Designing a minibinder against glycine cleavage system H protein

The starting design is a 65-residue minibinder that lays two helices across the glycine cleavage system H protein from Paenibacillaceae. All structures here are computed, and each effect comes from comparing predicted interfaces, with nothing measured.

Target: MEIVQEYKYSEGHIWVRIDGNRATIGLTDFAQEEFGIIVFIELPEVGEKLTAGEPLGSMESVKTVTELYAPLSGQVLDINRELGSNPGLINMSPYHKGWILTMALEDPSELDGLWDAARYEQTYAHE

Starting design: MTKKEKEEMIAFNRNMIVEVEKYIEKQKEERANSKSPEEKEYIAGRIEQLKEDIGFIKEEIKSLQ

Here is the predicted structure of the unmutated complex.
């Protein structure tokens, strides 16, 4: 399992990089491996408000369709527009080229509910 | 990037193409089995987008060669 030690993680497989009062998010390496080759993605619009724990969008892989859940509340600042025509970037480069969106944090106290890398690995690494 | 790393990335991308091609065949079967003209048109649009995805993966492979 590839992991970025400095990032925070949601139970829903979203990694979070914090940059001041902004966050960048994407799908973890573990999750993209489990989900399979991603072929479609539906993302929110720039300016849309996200609510922690509620759907932010969806992905379809060759195996299944799943919803993505917002790890934090706030406003979408930017989206990775390359994912519309090249969603496989999430499989190829989950922590870098496969980033999904950036957002402004509405409530920084929500960061306390995110997991560190050790907890994420312990929860989902088996075996 | 080393020659070995480029070769591994190319292989990963080629496998992605194979998997997307299999998925396109599934979409074609679903389209053929549908009795709704609206659903058939929707699936046709999805197939075209999947072909575009393959095109971008091929360009990535080309950039690594």
């Amino acid at each position: 399992m590839e992991i970025v030690q400095e990032y925070k993680y949601s139970e829903g497989h979203i990694w979070v990089r914090i940059d001041g009062n902004r966050a960048t998010i994407g799908l973890t390496d573990f999750a993209q491996e489990e989900f399979g080759i991603i072929v479609f993605i539906e993302l929110p619009e720039v300016g849309e408000k996200l609510t922690a724990g509620e759907p932010l969008g969806s992905m379809e892989s060759v195996k299944t369709v799943t919803e993505l859940y917002a790890p934090l509340s706030g406003q979408v600042l930017d989206i990775n527009r390359e994912l519309g025509s090249n969603p496989g970037l999430i499989n190829m480069s989950p922590y870098h080229k496969g980033w999904i969106l950036t957002m402004a944090l509405e409530d920084p106290s929500e960061l306390d509910g995110l997991w560190d890398a050790a907890r994420y690995e312990q929860t989902y690494a088996h075996e | 990037m080393t020659k070995k790393e480029k070769e591994e990335m190319i292989a990963f991308n080629r496998n992605m193409i194979v998997e997307v091609e299999k998925y396109i065949e599934k979409q074609k079967e679903e389209r053929a089995n549908s009795k709704s003209p609206e659903e058939k048109e929707y699936i046709a649009g999805r197939i075209e987008q999947l072909k575009e995805d393959i095109g971008f993966i091929k360009e990535e492979i080309k950039s690594l060669q």

On the binder's first helix, Phe12, Met16, Glu19 and Tyr23 cover a largely nonpolar stretch of the target that includes Met92, Ile37, Val39 and Val62. On the second, Arg46, Gln49 and Leu50 gather around target Phe40, while Asp53 and Phe56 face the target's Ser85 to Pro87. Each variant is made from and compared with the reference, the best design so far. Edited residues are always the binder's.

Problem: What happens with leucine in place of Tyr23 and aspartate in place of Glu52?

Solution: Predicted affinity decreases sharply, and the binder has no reliable placement. Tyr23 rests on target Val39 and Val62 and hydrogen bonds to target Glu60, a bond leucine cannot make. Glu52 only grazes target Ser85, so the tyrosine is the likelier loss.

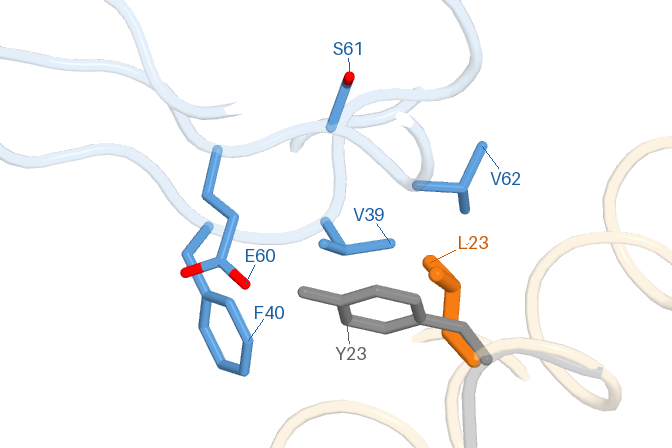
Leucine in place of Tyr23, overlaid on the earlier pose near target Val39, Glu60 and Val62, with the old side chain gray, the new one orange and target residues blue. Here and below, any dashes link polar atoms that lie close in one sampled model; the discussion ignores those that don't recur across predictions.

Problem: How does the design fare with arginine in place of Phe12 and lysine in place of Arg46?

Solution: It ranks worse in the prediction. Phe12 lies against target Asn91 and Met92; arginine keeps the Met92 contact and hydrogen bonds to the Asn91 backbone. Lysine, like Arg46, touches target Phe40 and forms a salt bridge with target Glu60. These contacts do not explain the decline.

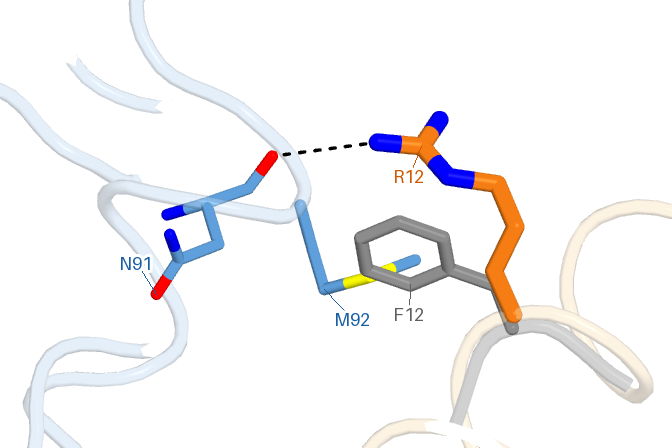
Arginine in place of Phe12, beside target Asn91 and Met92.

Problem: What does asparagine in place of Gln49 do?

Solution: Predicted binding is greatly reduced, with no dependable pose. Gln49 leans on target Phe40 and hydrogen bonds to the backbone of target Gly84. Asparagine offers the same amide on a chain one carbon shorter, which suggests that reach matters here.

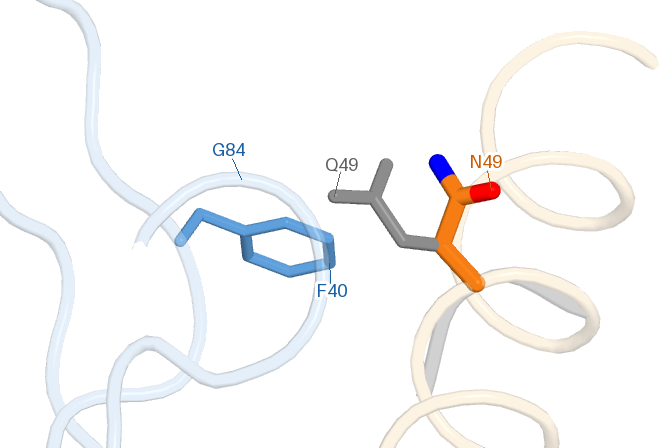
Asparagine in place of Gln49, overlaid on the earlier pose near target Phe40 and Gly84.

Problem: What follows from arginine in place of Glu19, aspartate in place of Glu52 and leucine in place of the binder's Glu60?

Solution: The variant comes out far behind in the prediction, and its position is uncertain. Glu19 sits against target Ile37, whereas the other two glutamates hardly meet the target. All three edits alter charge or length, and their effects cannot be separated.

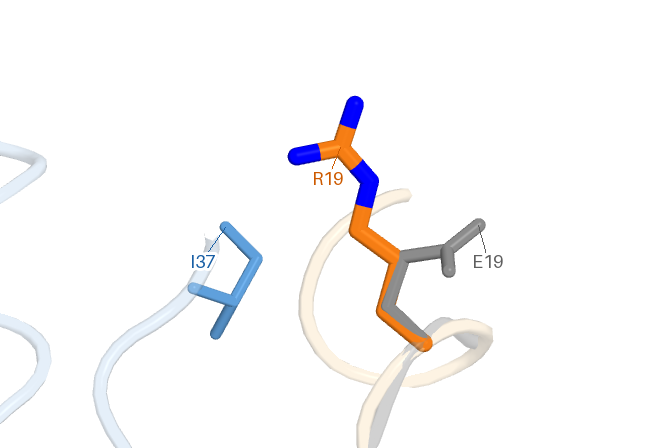
Arginine in place of Glu19, overlaid on the earlier pose near target Ile37.

Problem: What about leucine in place of Phe12 and serine in place of Phe56?

Solution: This is a much poorer predicted binder, without a trustworthy pose. Phe12 covers target Asn91 and Met92, and Phe56 covers target Ser85 and Asn86. Both replacements are smaller, serine especially, so lost packing surface is a plausible cause.

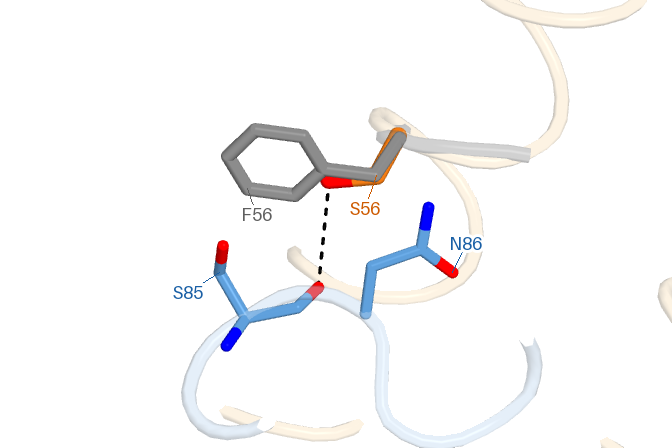
Serine in place of Phe56, with target Ser85 and Asn86.

Problem: What is the effect of leucine in place of Tyr23 with serine in place of Asp53?

Solution: Predicted affinity decreases steeply, and no clear binding arrangement emerges. The tyrosine's ring and its bond to target Glu60 are again removed, along with the aspartate that touches target Pro87. Leucine at 23 is common to two large setbacks, which casts suspicion on it without isolating it.

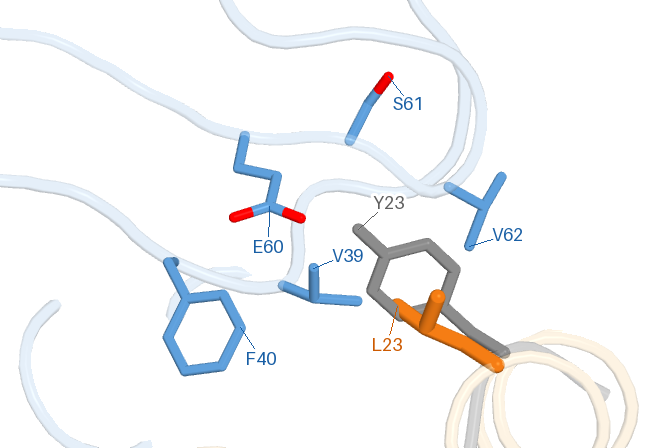
Leucine in place of Tyr23, near target Val39, Glu60 and Val62.

Problem: How do alanine in place of Glu19 and histidine in place of Arg46 compare?

Solution: The pair ranks far worse in the prediction, which cannot settle on a pose. Alanine offers target Ile37 less surface than glutamate does. Histidine is shorter than arginine and mostly uncharged, so it is unlikely to maintain the salt bridge to target Glu60.

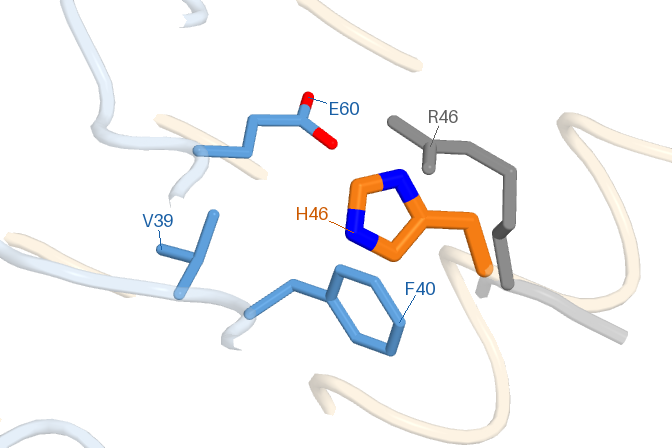
Histidine in place of Arg46, with target Val39, Phe40 and Glu60.

Problem: What comes of tyrosine in place of Val20 and glutamine in place of Ile57?

Solution: Predicted binding is improved, and this variant becomes the reference. Val20 scarcely reaches target Ile37 and Val39, but tyrosine presses on both and hydrogen bonds to the backbone of target Ile38. Ile57 brushes target Asn86, while Gln57 makes no lasting contact; binder Asp53 now also meets target Ser85. The tyrosine looks the likelier contributor, though it is not tested alone.

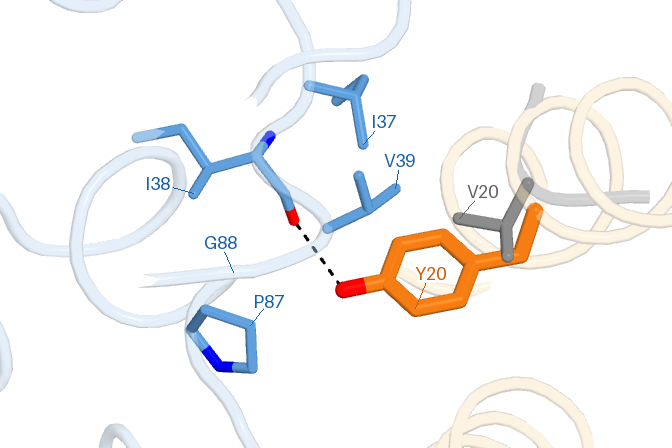
Tyrosine in place of Val20, with target Ile37, Ile38 and Val39.

Problem: What happens with glutamine in place of Glu19, isoleucine in place of Tyr20 and asparagine in place of Gln49?

Solution: Predicted affinity decreases greatly. Gln19 still lies on target Ile37, but Ile20 gives up the tyrosine's close packing and hydrogen bond, and Asn49 retains only a glancing touch on target Phe40. Binder Asp53 leaves target Ser85, although Met16 gains target Met92 and Gln57 bonds to target Asn86. Asn49 is suspect, given its earlier result alone.

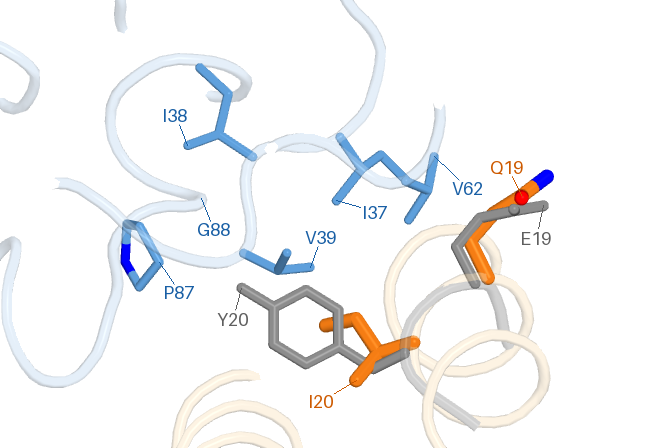
Isoleucine in place of Tyr20 and glutamine in place of Glu19, near target Ile37, Ile38 and Val39.

Problem: And with arginine in place of Phe12, glutamine in place of Glu19 and isoleucine in place of Tyr20?

Solution: This combination comes out ahead in the prediction and is the new reference. Arg12 bonds to the backbone of target Asn91 and rests on target Met92. Positions 16, 19, 20, 53 and 57 behave as in the previous variant, but the retained Gln49 regains its bond to the target's Gly84 backbone. Keeping Gln49, adding Arg12, or both must account for the contrast. Arg12 is evidently acceptable in this setting, hinting that Lys46 was the earlier liability.

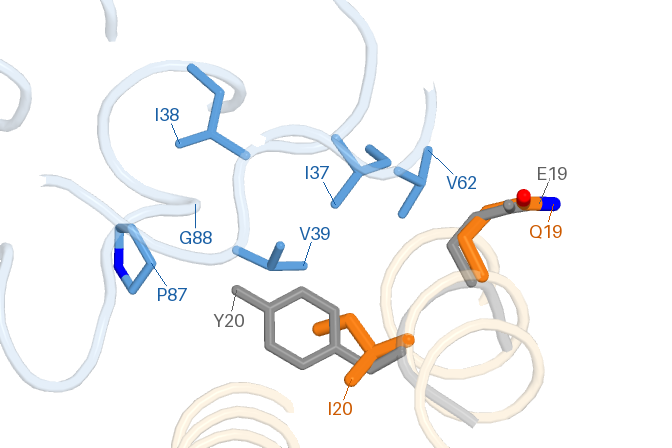
Isoleucine in place of Tyr20 and glutamine in place of Glu19, with target Ile37, Val39 and Val62.

Problem: What does tryptophan in place of Asp53 do?

Solution: It makes a far poorer predicted binder. The reference's Asp53 only skims the target. Tryptophan contacts target Ile37, Asn86, Pro87 and Gly88 and hydrogen bonds to Asn86, yet binder Gln49 loses its bond to target Gly84. The bulky ring may disturb the seating of the second helix, so added contact need not mean a better fit.

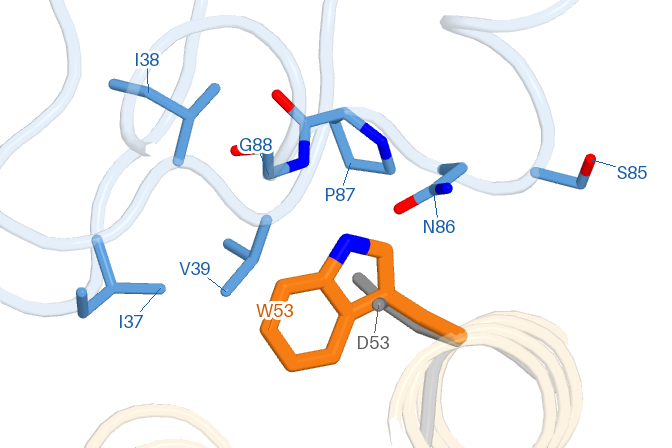
Tryptophan in place of Asp53, among target Ile37, Asn86, Pro87 and Gly88.

Problem: What if asparagine is put in place of each of Gln19, Gln49 and Phe56?

Solution: Predicted binding is severely reduced, and no convincing pose remains. The original side chains meet target Ile37, Phe40 and Gly84, and Ser85 and Asn86, respectively. Every replacement is smaller, and Asn49 has already proved costly by itself.

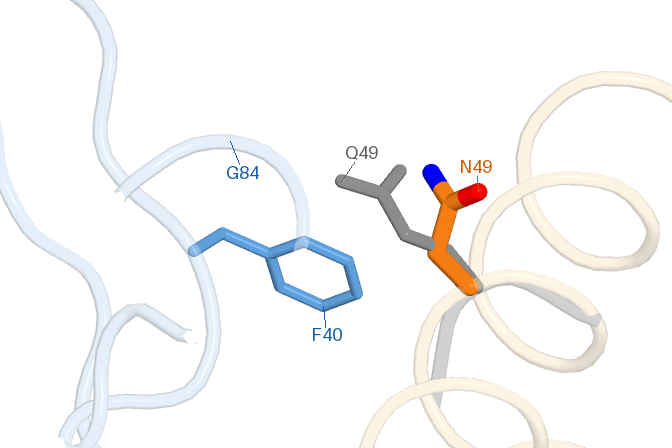
Asparagine in place of Gln49, set on the earlier pose beside target Phe40 and Gly84.

Problem: How does glutamate in place of Phe56 fare?

Solution: The variant ranks much worse in the prediction and cannot be placed with confidence. Phe56 spreads its ring over target Ser85 and Asn86. Serine and asparagine here also accompany large declines, so this surface seems to prefer a broad nonpolar partner despite its own polar side chains.

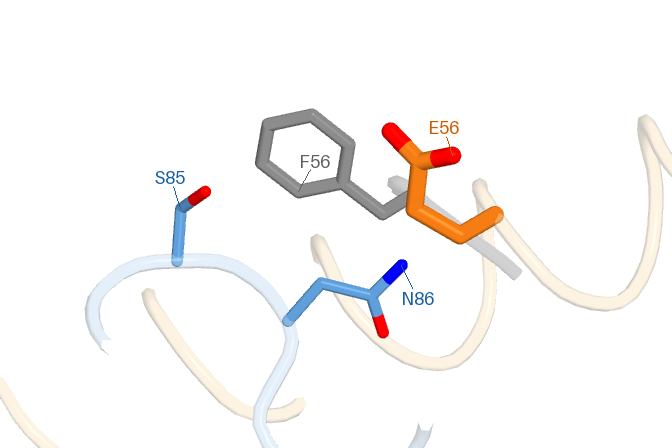
Glutamate in place of Phe56, beside target Ser85 and Asn86.

Problem: What results from glutamine in place of Asp53 and methionine in place of Gln57?

Solution: Predicted affinity decreases. Gln53 reaches further than aspartate, bonding to the backbone of target Ile38 and resting on target Pro87. Methionine, however, drops Gln57's hydrogen bond to target Asn86 and finds no stable substitute, while binder Met16 loses target Gly88. The losses may outweigh the gain.

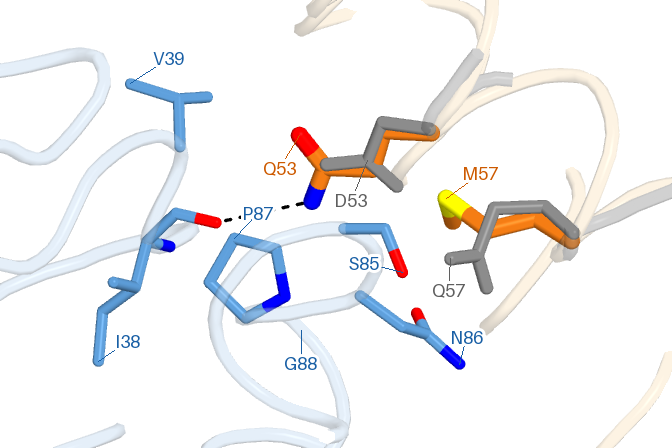
Glutamine in place of Asp53 and methionine in place of Gln57, near target Ile38, Asn86 and Pro87.

Problem: What about glutamate in place of Asp53 with methionine in place of Gln57?

Solution: This variant falls far behind in the prediction, with its pose in doubt. It again removes the bond to target Asn86, and differs from the previous variant only at 53. Glutamate has glutamine's length but cannot donate a hydrogen bond, and its charge probably sits poorly near backbone carbonyls and nonpolar side chains.

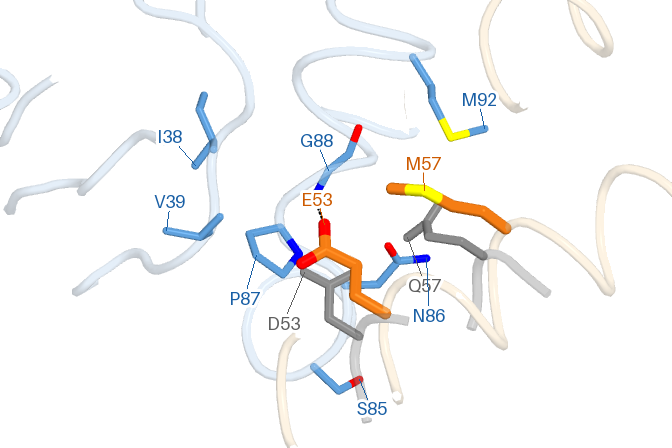
Glutamate in place of Asp53 and methionine in place of Gln57, near target Ile38, Val39, Asn86 and Pro87.

Problem: What happens with valine in place of Gln19 and glutamine in place of Tyr23?

Solution: Predicted binding is strongly reduced, and the binder moves to a different pose. Position 19 leaves target Ile37 for Ile3, Val4 and Tyr95. Position 23 leaves target Val39, Val62 and Glu60 to touch Glu2 and bond to Asp29. The original pair probably helps hold the first helix at its site.

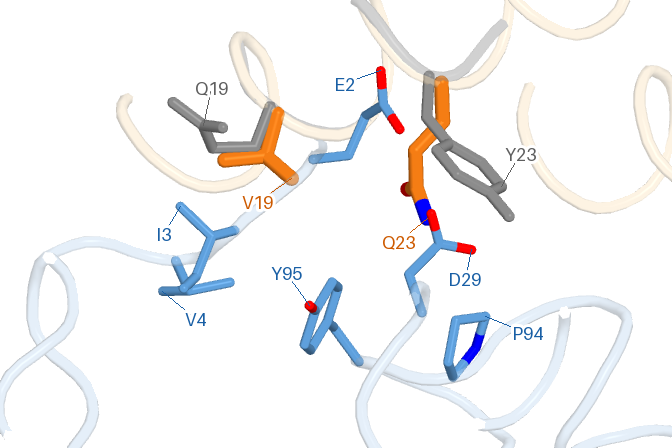
Glutamine in place of Tyr23 and valine in place of Gln19, with the old binder overlaid on the new pose near target Glu2, Ile3, Val4, Asp29 and Tyr95.

Problem: What is the effect of threonine in place of Met9 and serine in place of Arg46?

Solution: Predicted affinity decreases heavily, leaving no credible pose. Met9 lies on target Met92, and Arg46 joins target Phe40 and Glu60. Both replacements are probably too short for those contacts, and serine has no charge for a salt bridge.

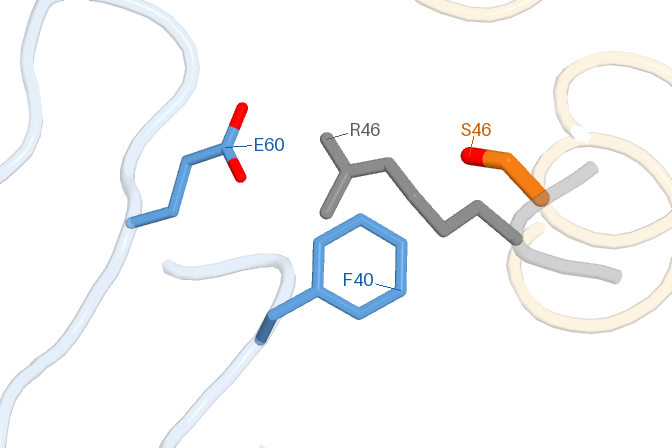
Serine in place of Arg46, with target Phe40 and Glu60.

Problem: What does glutamine in place of Asp53 do on its own?

Solution: It gives a better predicted binder, which becomes the reference. Where aspartate makes only faint contact, glutamine nestles against target Val39 and Pro87 and hydrogen bonds to the Val39 backbone. A neutral amide of this length appears to suit the gap. The result also points to Met57 as the cost in the earlier pairing with Gln53.

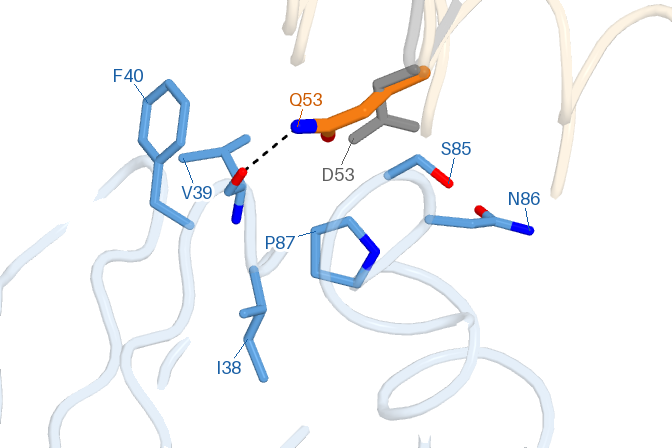
Glutamine in place of Asp53, with target Val39 and Pro87.

Problem: What follows from valine in place of Ile20, leucine in place of Tyr23 and lysine in place of Gln53?

Solution: The variant ranks far worse in the prediction and has no well-defined pose. Valine shortens a side chain now resting on target Ile37, leucine removes the tyrosine's bond to target Glu60, and lysine brings a charge to the site by target Val39 and Pro87. No single edit can be blamed.

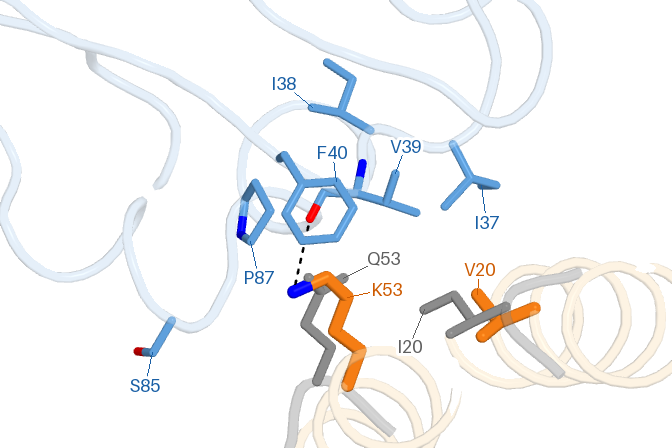
Lysine in place of Gln53 and valine in place of Ile20, near target Ile37, Val39 and Pro87.

The best design overall is the one that gains glutamine at 53 as a single edit. It carries Arg12, Gln19, Ile20, Gln53 and Gln57, and ranks far better than the start in the prediction, with a confidently modelled interface.

Final design: MTKKEKEEMIARNRNMIVQIEKYIEKQKEERANSKSPEEKEYIAGRIEQLKEQIGFQKEEIKSLQ

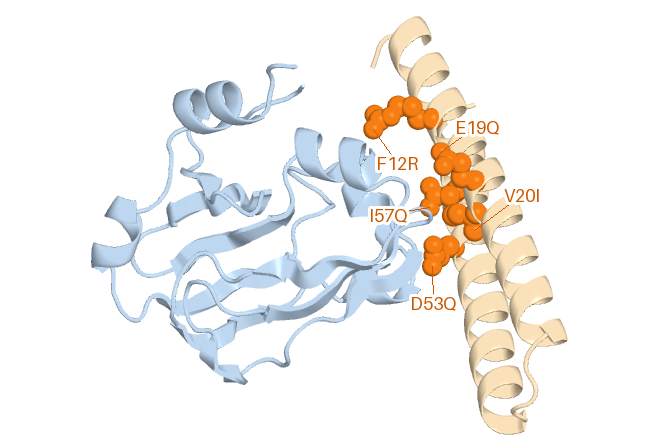
The final complex, with the target pale blue, the binder pale orange and side chains that differ from the start as orange spheres.

The predictions favor a binder that covers this target's nonpolar surface and reaches its backbone with long polar side chains. On the first helix, Met9, Arg12 and Met16 surround target Met92, with Arg12 bonding to the Asn91 backbone, while Met16, Gln19 and Ile20 cover target Ile37. Position 23 appears to need tyrosine's ring and hydroxyl for target Val39, Val62 and Glu60, though it is only ever edited alongside other positions.

On the second helix, the predictions favor arginine at 46 for target Phe40 and Glu60, with nonpolar Leu50, never edited, lying on target Val39 and Phe40. The firmest evidence supports glutamine at 49 for the target's Gly84 backbone, glutamine at 53 for its Val39 backbone, phenylalanine at 56 over its Ser85 and Asn86, and glutamine rather than methionine at 57 for its Asn86. They disfavor shortening 46 or 49, removing the ring at 23 or 56, and putting a bulky or charged side chain at 53.